# Tuning a nanobody against a Kangiellaceae metal-binding protein

Target, a metal-binding protein from Kangiellaceae: MCQCPELAEILLGDDEIISSSPQHPLRGFDEVDWNPSQWACLNQCPECGQLWHIDIAKGNQIGICVKVVDQAAWQKLDTTYARVDLMVQKHGGLTFETCKWRQCNKNCVKGLAFCPEHAYFEMDIKA

Starting nanobody, numbered sequentially along the chain: QVQLVESGGGLVQPGRSLRLSCAASGYLSSSFYNAWYRQAPGKQRELVASILSDGSTNYADSVKGRFTISRDNGKNTVYLQMNSLKPEDTAVYYCNVFAGGYWGQGTQVTVSS

Co-folded model of the target and the binder:
């Protein structure tokens, strides 16, 4: 029996981590589609048919894998803020300090001078 | 379809308690950072409480000791227990996942005699 039913909706890793980790639970899944605009592929468990969004390795960002119910749901999936969330979680959350970006009133990421969006997208802090 | 559904708001007298719930479905249930914000009329939305996947929490000074954020992973639900409510806690309360990426529709809390 495959592990898919027991796995979380989001797993850490990109296509390179999956291929380099012999024990990764998504190793050996069939590639069934890809999306160059999202830099991702869609893989399928050969045992149960569960579809998985797989980030393709890109720079220093933390890649993720996401369970999807079907290809239409995958075409609507935007994983951008899941990766922002991972960066925030890795830093320890938000503080009550105000972002230093001009005219921004959002809370800072812990240990940073910027809110999640400015840290991630403007300062290129991806992890 | 992915959704955040807040519930538990209402009208209560000062000193009473309410428990807010935020149920997340699908992809949104996997957020590592979960938070409650509130917005009073004429004011900016402000962070009230947050919880990380490791269980660590953070609270605004105005609510420390009165509010408790918690998470039930089995139900994919985040709670805000609000005790000793004051009129200044009156606001629309929003749950938030993915560090600002997704918001619920809000639930009204009104504390008035």
């Amino acid at each position: 029996m495959c592990q898919c039913p027991e796995l979380a909706e989001i797993l850490l890793g990109d296509d390179e981590i999956i291929s380099s980790s012999p024990q990764h639970p998504l190793r050996g899944f069939d590639e069934v589609d890809w999306n160059p605009s999202q830099w991702a592929c869609l893989n399928q468990c050969p045992e149960c048919g569960q579809l998985w969004h797989i980030d393709i390795a890109k720079g220093n960002q933390i890649g993720i894998c996401v369970k999807v119910v079907d290809q239409a749901a995958w075409q609507k999936l935007d994983t951008t803020y899941a990766r922002v969330d991972l960066m925030v979680q890795k830093h320890g959350g938000l503080t009550f300090e105000t972002c230093k970006w001009r005219q921004c009133n959002k809370n800072c990421v812990k240990g940073l001078a910027f809110c999640p969006e400015h840290a991630y997208f403007e300062m290129d802090i991806k992890a | 379809q992915v959704q955040l559904v807040e519930s538990g708001g209402g009208l209560v007298q000062p000193g009473r308690s309410l428990r807010l719930s935020c149920a997340a479905s699908g992809y949104l249930s996997s957020s590592f950072y979960n938070a409650w914000y509130r917005q009073a009329p004429g004011k900016q939305r402000e962070l009230v409480a947050s919880i990380l996947s490791d269980g660590s929490t953070n609270y605004a000074d105005s609510v420390k000791g009165r509010f408790t954020i918690s998470r039930d992973n089995g139900k994919n639900t985040v709670y805000l227990q609000m005790n000793s409510l004051k009129p200044e806690d009156t606001a629309v309360y929003y749950c938030n996942v993915f560090a600002g990426g997704y918001w619920g529709q809000g639930t009204q809390v009104t504390v008035s005699s």

All structures and binding effects described here were inferred by computation, not observed in experiments.

## CDR1, CDR2 and the target helix at D85 and Q89

The first mutant, S31Y/Y33S, was predicted to improve affinity for the target. Both positions lie in the binder's CDR1. S31 had only grazed target D85, whereas Y31 packed against target I10, A82 and L86, a hydrophobic patch formed by a strand and a helix. At position 33, serine gave up the tyrosine's packing on target V88, G93 and L94. It kept the backbone hydrogen bond to D85, added one from its side chain and rested against target Q89.

The pose shifted as well. Binder F32 reached target A82 and the backbone of binder S53 bonded to Q89, while binder Y27 and S30 lost contact with I10. A ring on a hydrophobic patch and a hydroxyl beside a carboxylate are both plausible gains, but neither could be credited alone. This mutant became the baseline.

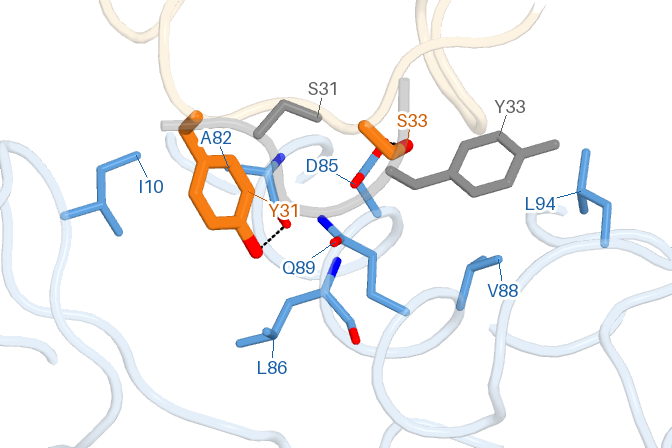
S31Y/Y33S with target I10, A82, D85, L86 and Q89, showing old side chains in gray, new ones in orange and target residues in blue. The close-ups each come from a single predicted structure, whose polar contacts are dashed; the description keeps to bonds found in a majority of the models.

S53G, in CDR2, seemed to leave predicted affinity intact. Serine had hydrogen-bonded to target Q89 through both its backbone and its side chain, and glycine kept only the backbone bond. The hydroxyl therefore appeared dispensable, perhaps because water could serve it about as well as the target did. The baseline retained serine.

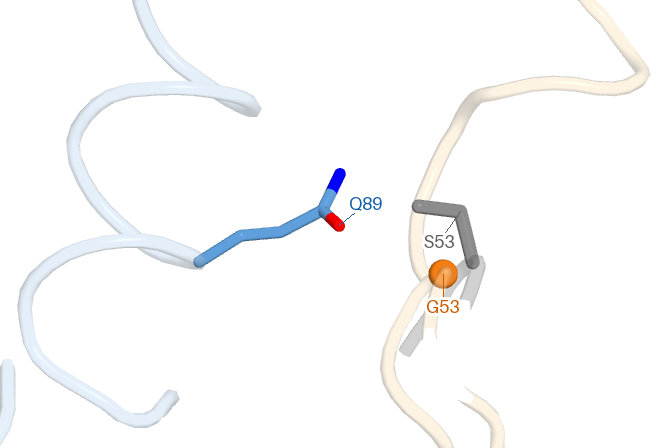
S53G beside target Q89.

Y27F/S33D, when placed in the baseline, shifted modelled binding sharply for the worse. In CDR1, Y27 had packed on target L77, and S33 had bonded to target D85. The mutant could not be placed on the target with confidence, so there were no reliable new contacts to compare. An aspartate beside D85 might have been repelled, but the loss of the tyrosine hydroxyl could also have mattered. The pair was discarded.

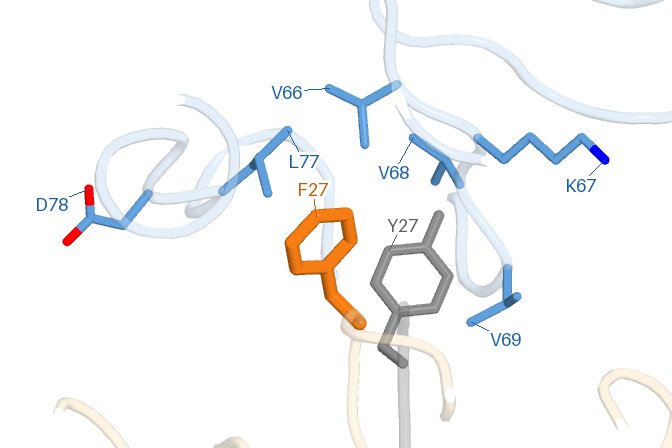
Y27F near target V66, V69, L77 and D78.

With Y31A introduced into the binder, binding was expected to stay about the same. Alanine still touched target I10 but lost the ring's packing on target A82 and L86. Its backbone, however, gained a hydrogen bond to target Q89. The new bond may have offset the lost hydrophobic contact, and a large ring was apparently not essential here. Y31 stayed in the baseline.

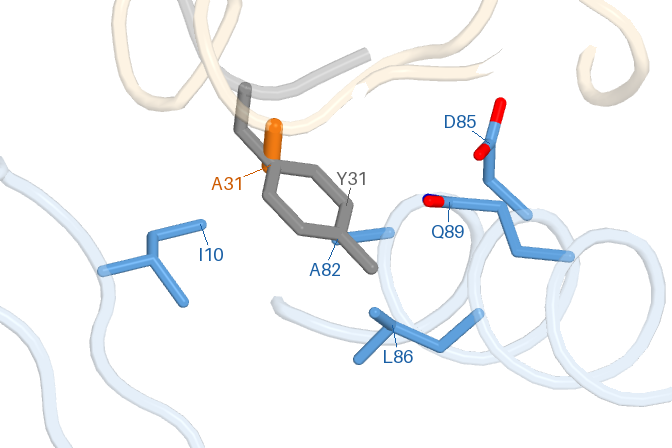
Y31A with target I10, A82, L86 and Q89.

## Binder position 52 and the loop at G92 and G93

For L52F, the prediction was much weaker affinity. In CDR2, leucine had packed on target G92, just past the end of the helix, and phenylalanine packed on target G93 instead. So small a change in contacts did not explain so large a loss. Because glycine has no side chain, a residue here lies directly against the target's backbone, and a rigid ring may have fitted that surface poorly. Leucine was kept.

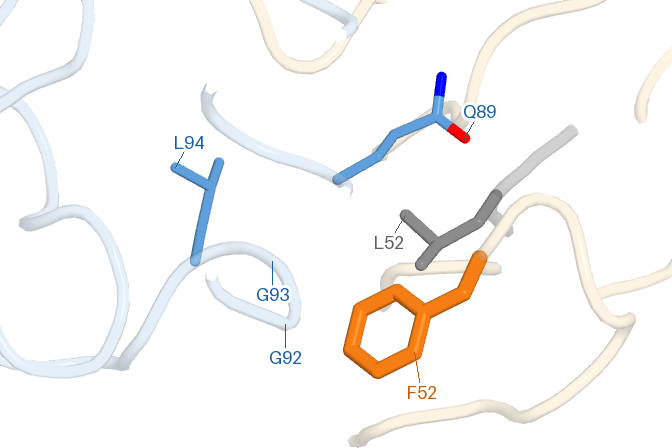
L52F with target Q89, G92, G93 and L94.

L52T/A99I appeared to diminish computed affinity. The shorter, more polar threonine lost the packing on target G92 and only brushed target Q89 and G93. In CDR3, A99 had packed on target V84, whereas isoleucine lay against target P116. Either the looser fit at 52 or the added bulk at 99 could have been responsible, and neither mutation was carried forward.

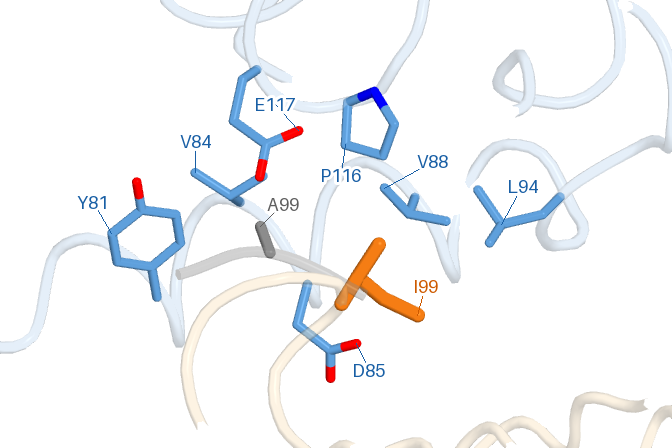
A99I with target V84, D85, V88 and P116.

Placing L52H in the baseline moved predicted binding far in the unfavorable direction. Like phenylalanine, histidine traded target G92 for G93. Binder S33 also lost its packing on target Q89, and binder S53 lost its backbone bond to that residue. With a nonpolar ring and a polar ring both faring badly, shape seemed the likelier problem. The baseline kept leucine, whose flexible aliphatic side chain probably suited this loop better.

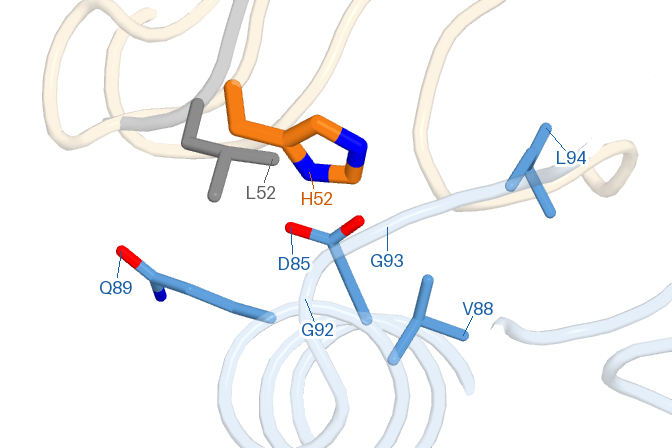
L52H with target Q89, G92 and G93.

## CDR1 and the face of the helix

With F32V introduced into CDR1, modelled binding stayed roughly level. Phenylalanine had packed along the target helix on Y81, A82 and D85, while valine made only glancing contact with D85 and target Q89. The contacts did not show why this cost so little, but the result suggested that a residue can touch the target extensively without being essential. F32 remained.

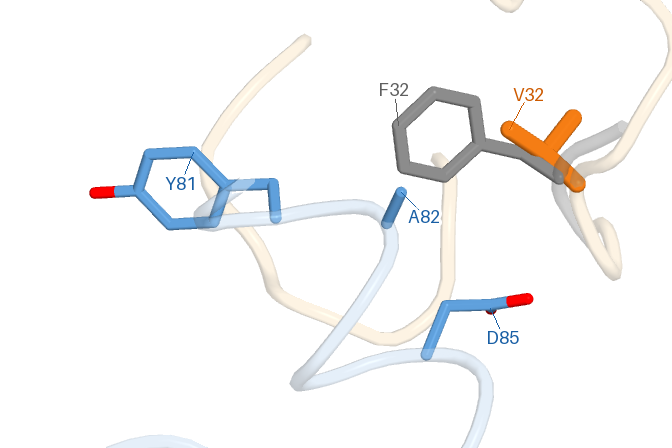
F32V with target Y81, A82 and D85.

Y31I was predicted to improve affinity. Isoleucine gave up the tyrosine's contact with target A82, kept the packing on target I10 and L86, and gained a backbone hydrogen bond to target Q89. Binder L28 also came to rest on target L77.

The comparison with alanine was instructive. Tyrosine had reached L86 without making the backbone bond, and alanine had made the bond without reaching L86. Isoleucine did both, which may explain its advantage. The new baseline carried I31 and S33.

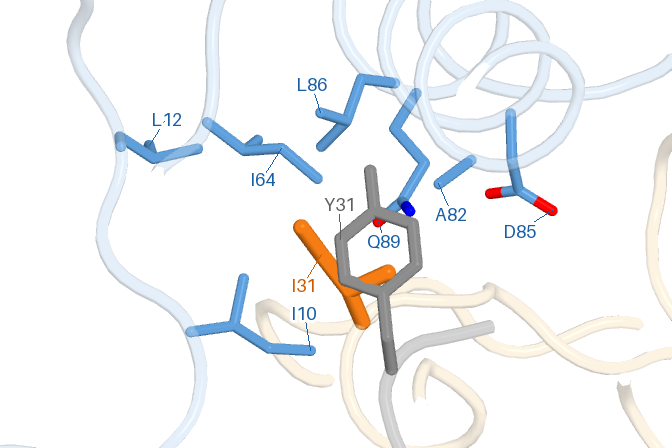
Y31I with target I10, A82, L86 and Q89.

S33D/S53N seemed to reduce predicted affinity. D33 kept the backbone bond to target D85 and formed a hydrogen bond to target Q89, but it replaced serine's side-chain bond to D85 with a close approach of like charges. N53 lost serine's bonds to Q89 and scarcely met it. Binder I31 also lost its backbone bond to Q89, and binder Y27 lost a bond to the backbone of target V69.

S33D had now appeared in two weaker mutants, consistent with repulsion from D85. It was never tested alone, however, and here the disrupted bonding around Q89 was another possible cause. The baseline was unchanged.

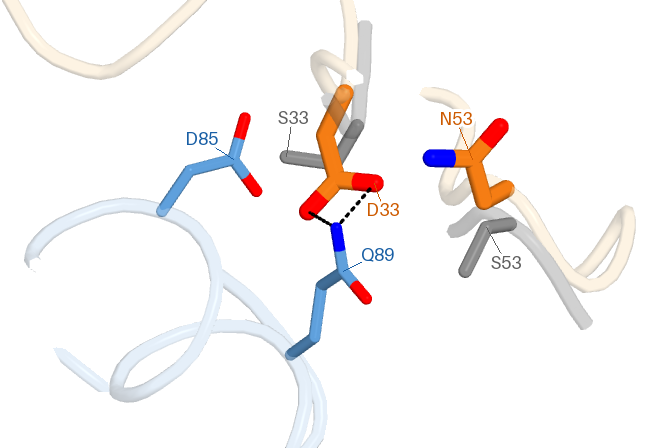
S33D/S53N with target D85 and Q89.

F32H/A99Y, when added to the baseline, shifted computed binding unfavorably. Histidine lost the phenylalanine's packing on the helix, barely reaching target D85 and Q89. Tyrosine left alanine's contact with target V84 and spread over target D85, V88, L94 and P116. Meanwhile its binder neighbor F98 lost contact with target V88 and G93, so the new ring may have displaced existing packing. Hydrogen bonds gained elsewhere, to target E9 and N105, evidently did not compensate. This pair was also set aside.

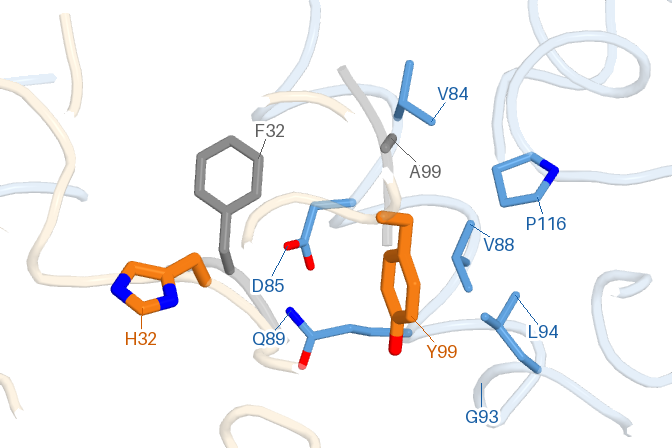
F32H/A99Y with target V84, D85, V88, Q89, L94 and P116.

## The loop at L94 and F96 and the adjoining helix

Introducing N58E into CDR2 was expected to weaken binding. Asparagine had hydrogen-bonded to the backbone of target L94 and packed on target F96. Glutamate lost that bond and made only slight contact with F96, and a bond from binder Q1 to the backbone of target D78 also disappeared. Glutamate is longer and charged, and it lacks the amide's ability to donate a hydrogen bond, so it probably could not take the same position. N58 was retained.

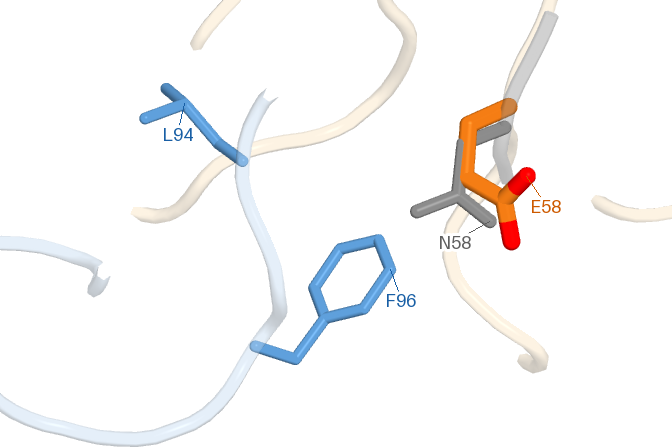
N58E with target L94 and F96.

G101P, in CDR3, left predicted affinity essentially as it was. Glycine had just skimmed target E117, whereas proline packed on target Y81. In the binder's framework, Q44 gained packing on target N105 and L47 on target L94. These additions brought no clear benefit, possibly because proline's constraint on the backbone offset them. The baseline kept glycine.

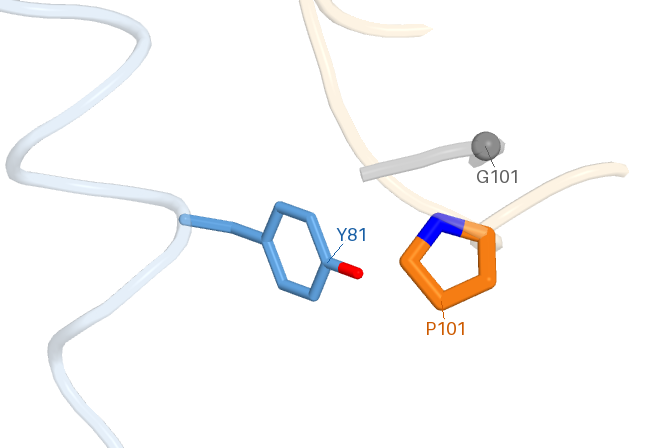
G101P beside target Y81.

F32L appeared to preserve modelled affinity. Leucine kept the packing on target A82 and D85 but lost target Y81, and binder L47 again reached target L94. Together with valine, it suggested that position 32 did not need an aromatic ring. Having no advantage, it was not adopted.

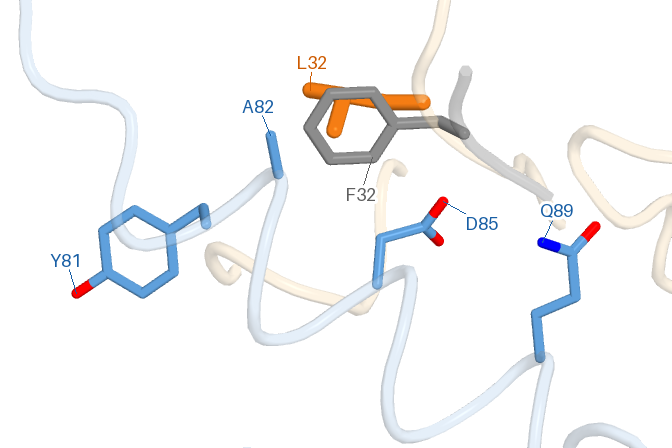
F32L with target Y81, A82, D85 and Q89.

N58W, placed in the baseline, caused a large unfavorable shift in predicted binding. An indole might have been expected to stack on target F96, but it made no stable target contact, and asparagine's bond to the backbone of target L94 was gone. Binder F98 also lost its packing on target D85, and new contacts from binder L47, L52 and A99 did not make up the loss. Both replacements at 58 had removed the same bond and fared worse, pointing to a need for a compact polar side chain. Asparagine stayed.

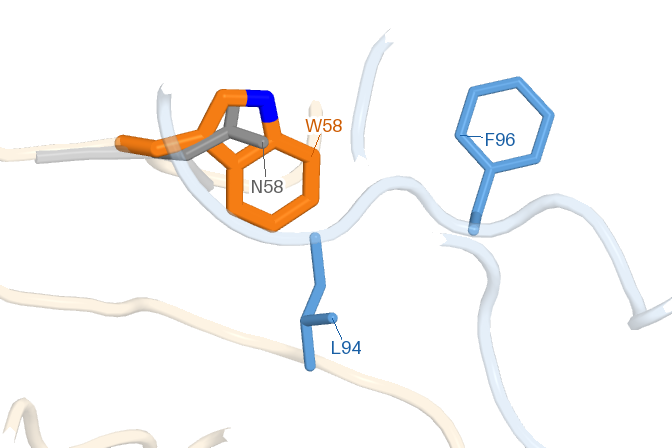
N58W with target L94 and F96.

When F32H was introduced alone, binding was computed to stay about the same. Histidine packed on target D85 but lost target Y81 and A82, while binder Q44 gained a hydrogen bond to target N105. This suggested that the loss with F32H/A99Y had come from A99Y, either alone or in combination with the histidine. The baseline kept F32.

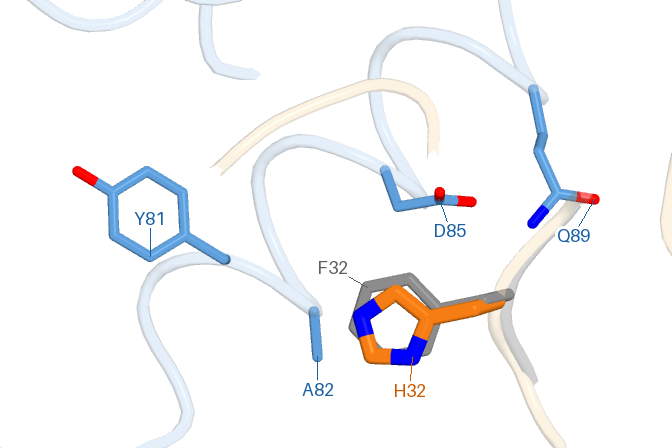
F32H with target Y81, A82, D85 and Q89.

For S53A, in CDR2, the prediction was improved affinity. Alanine dropped serine's side-chain bond to target Q89 and kept the backbone bond. CDR1 also settled differently, with I31 gaining target L12 and F32 gaining target I10 and L86. In exchange, binder Q1, Y27 and L28 lost contacts with target D78, V69 and V66, respectively.

Glycine had kept the same backbone bond in an earlier baseline without any gain. Alanine may have done better because it restrains the backbone more than glycine and has no hydroxyl to strip of water, although the contacts could not establish this. S53A was carried forward.

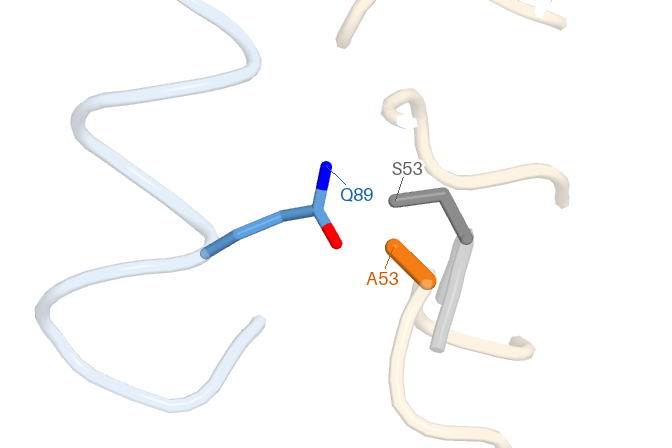
S53A beside target Q89.

## What this target wants from a binder

The best design overall carried S31I/Y33S/S53A. It was predicted to bind far better than the starting nanobody, with a confidently modelled interface.

Final nanobody: QVQLVESGGGLVQPGRSLRLSCAASGYLSSIFSNAWYRQAPGKQRELVASILADGSTNYADSVKGRFTISRDNGKNTVYLQMNSLKPEDTAVYYCNVFAGGYWGQGTQVTVSS

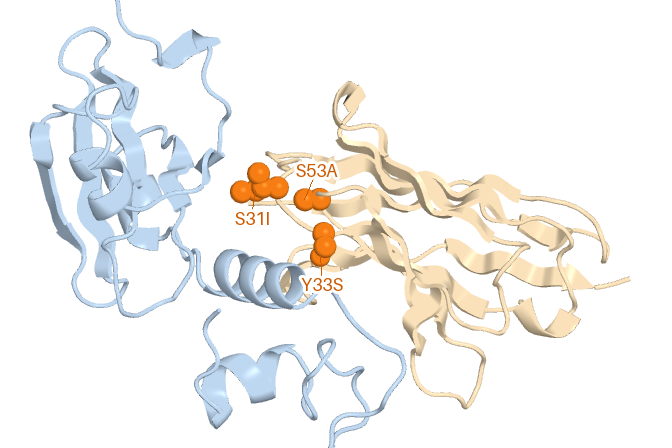
The final complex, with the target in pale blue, the binder in pale orange and the side chains that differ from the start as orange spheres.

The predictions favored a binder anchored on target D85 and Q89, largely through its own backbone. In the final model, the backbones of binder S33 and A99 bonded to D85, and those of I31 and A53 bonded to Q89. This arrangement went with a small, neutral hydrogen-bonding side chain at 33, alanine at 53 and a branched aliphatic residue at 31, facing the hydrophobic surface around target I10, L12 and L86.

Along the target loop after the helix, the predictions favored leucine at binder position 52, against G92 and G93, and asparagine at 58, against the L94 backbone and F96. Binder L47, A60 and F98 supplied further packing but were never varied. Position 32 tolerated valine, leucine and histidine, and position 101 tolerated proline.

The clearest things to avoid were rings at 52 and glutamate or tryptophan at 58. The predictions also argued against a negative charge at 33, beside target D85, and against bulky residues at 99, though that evidence came only from double mutants.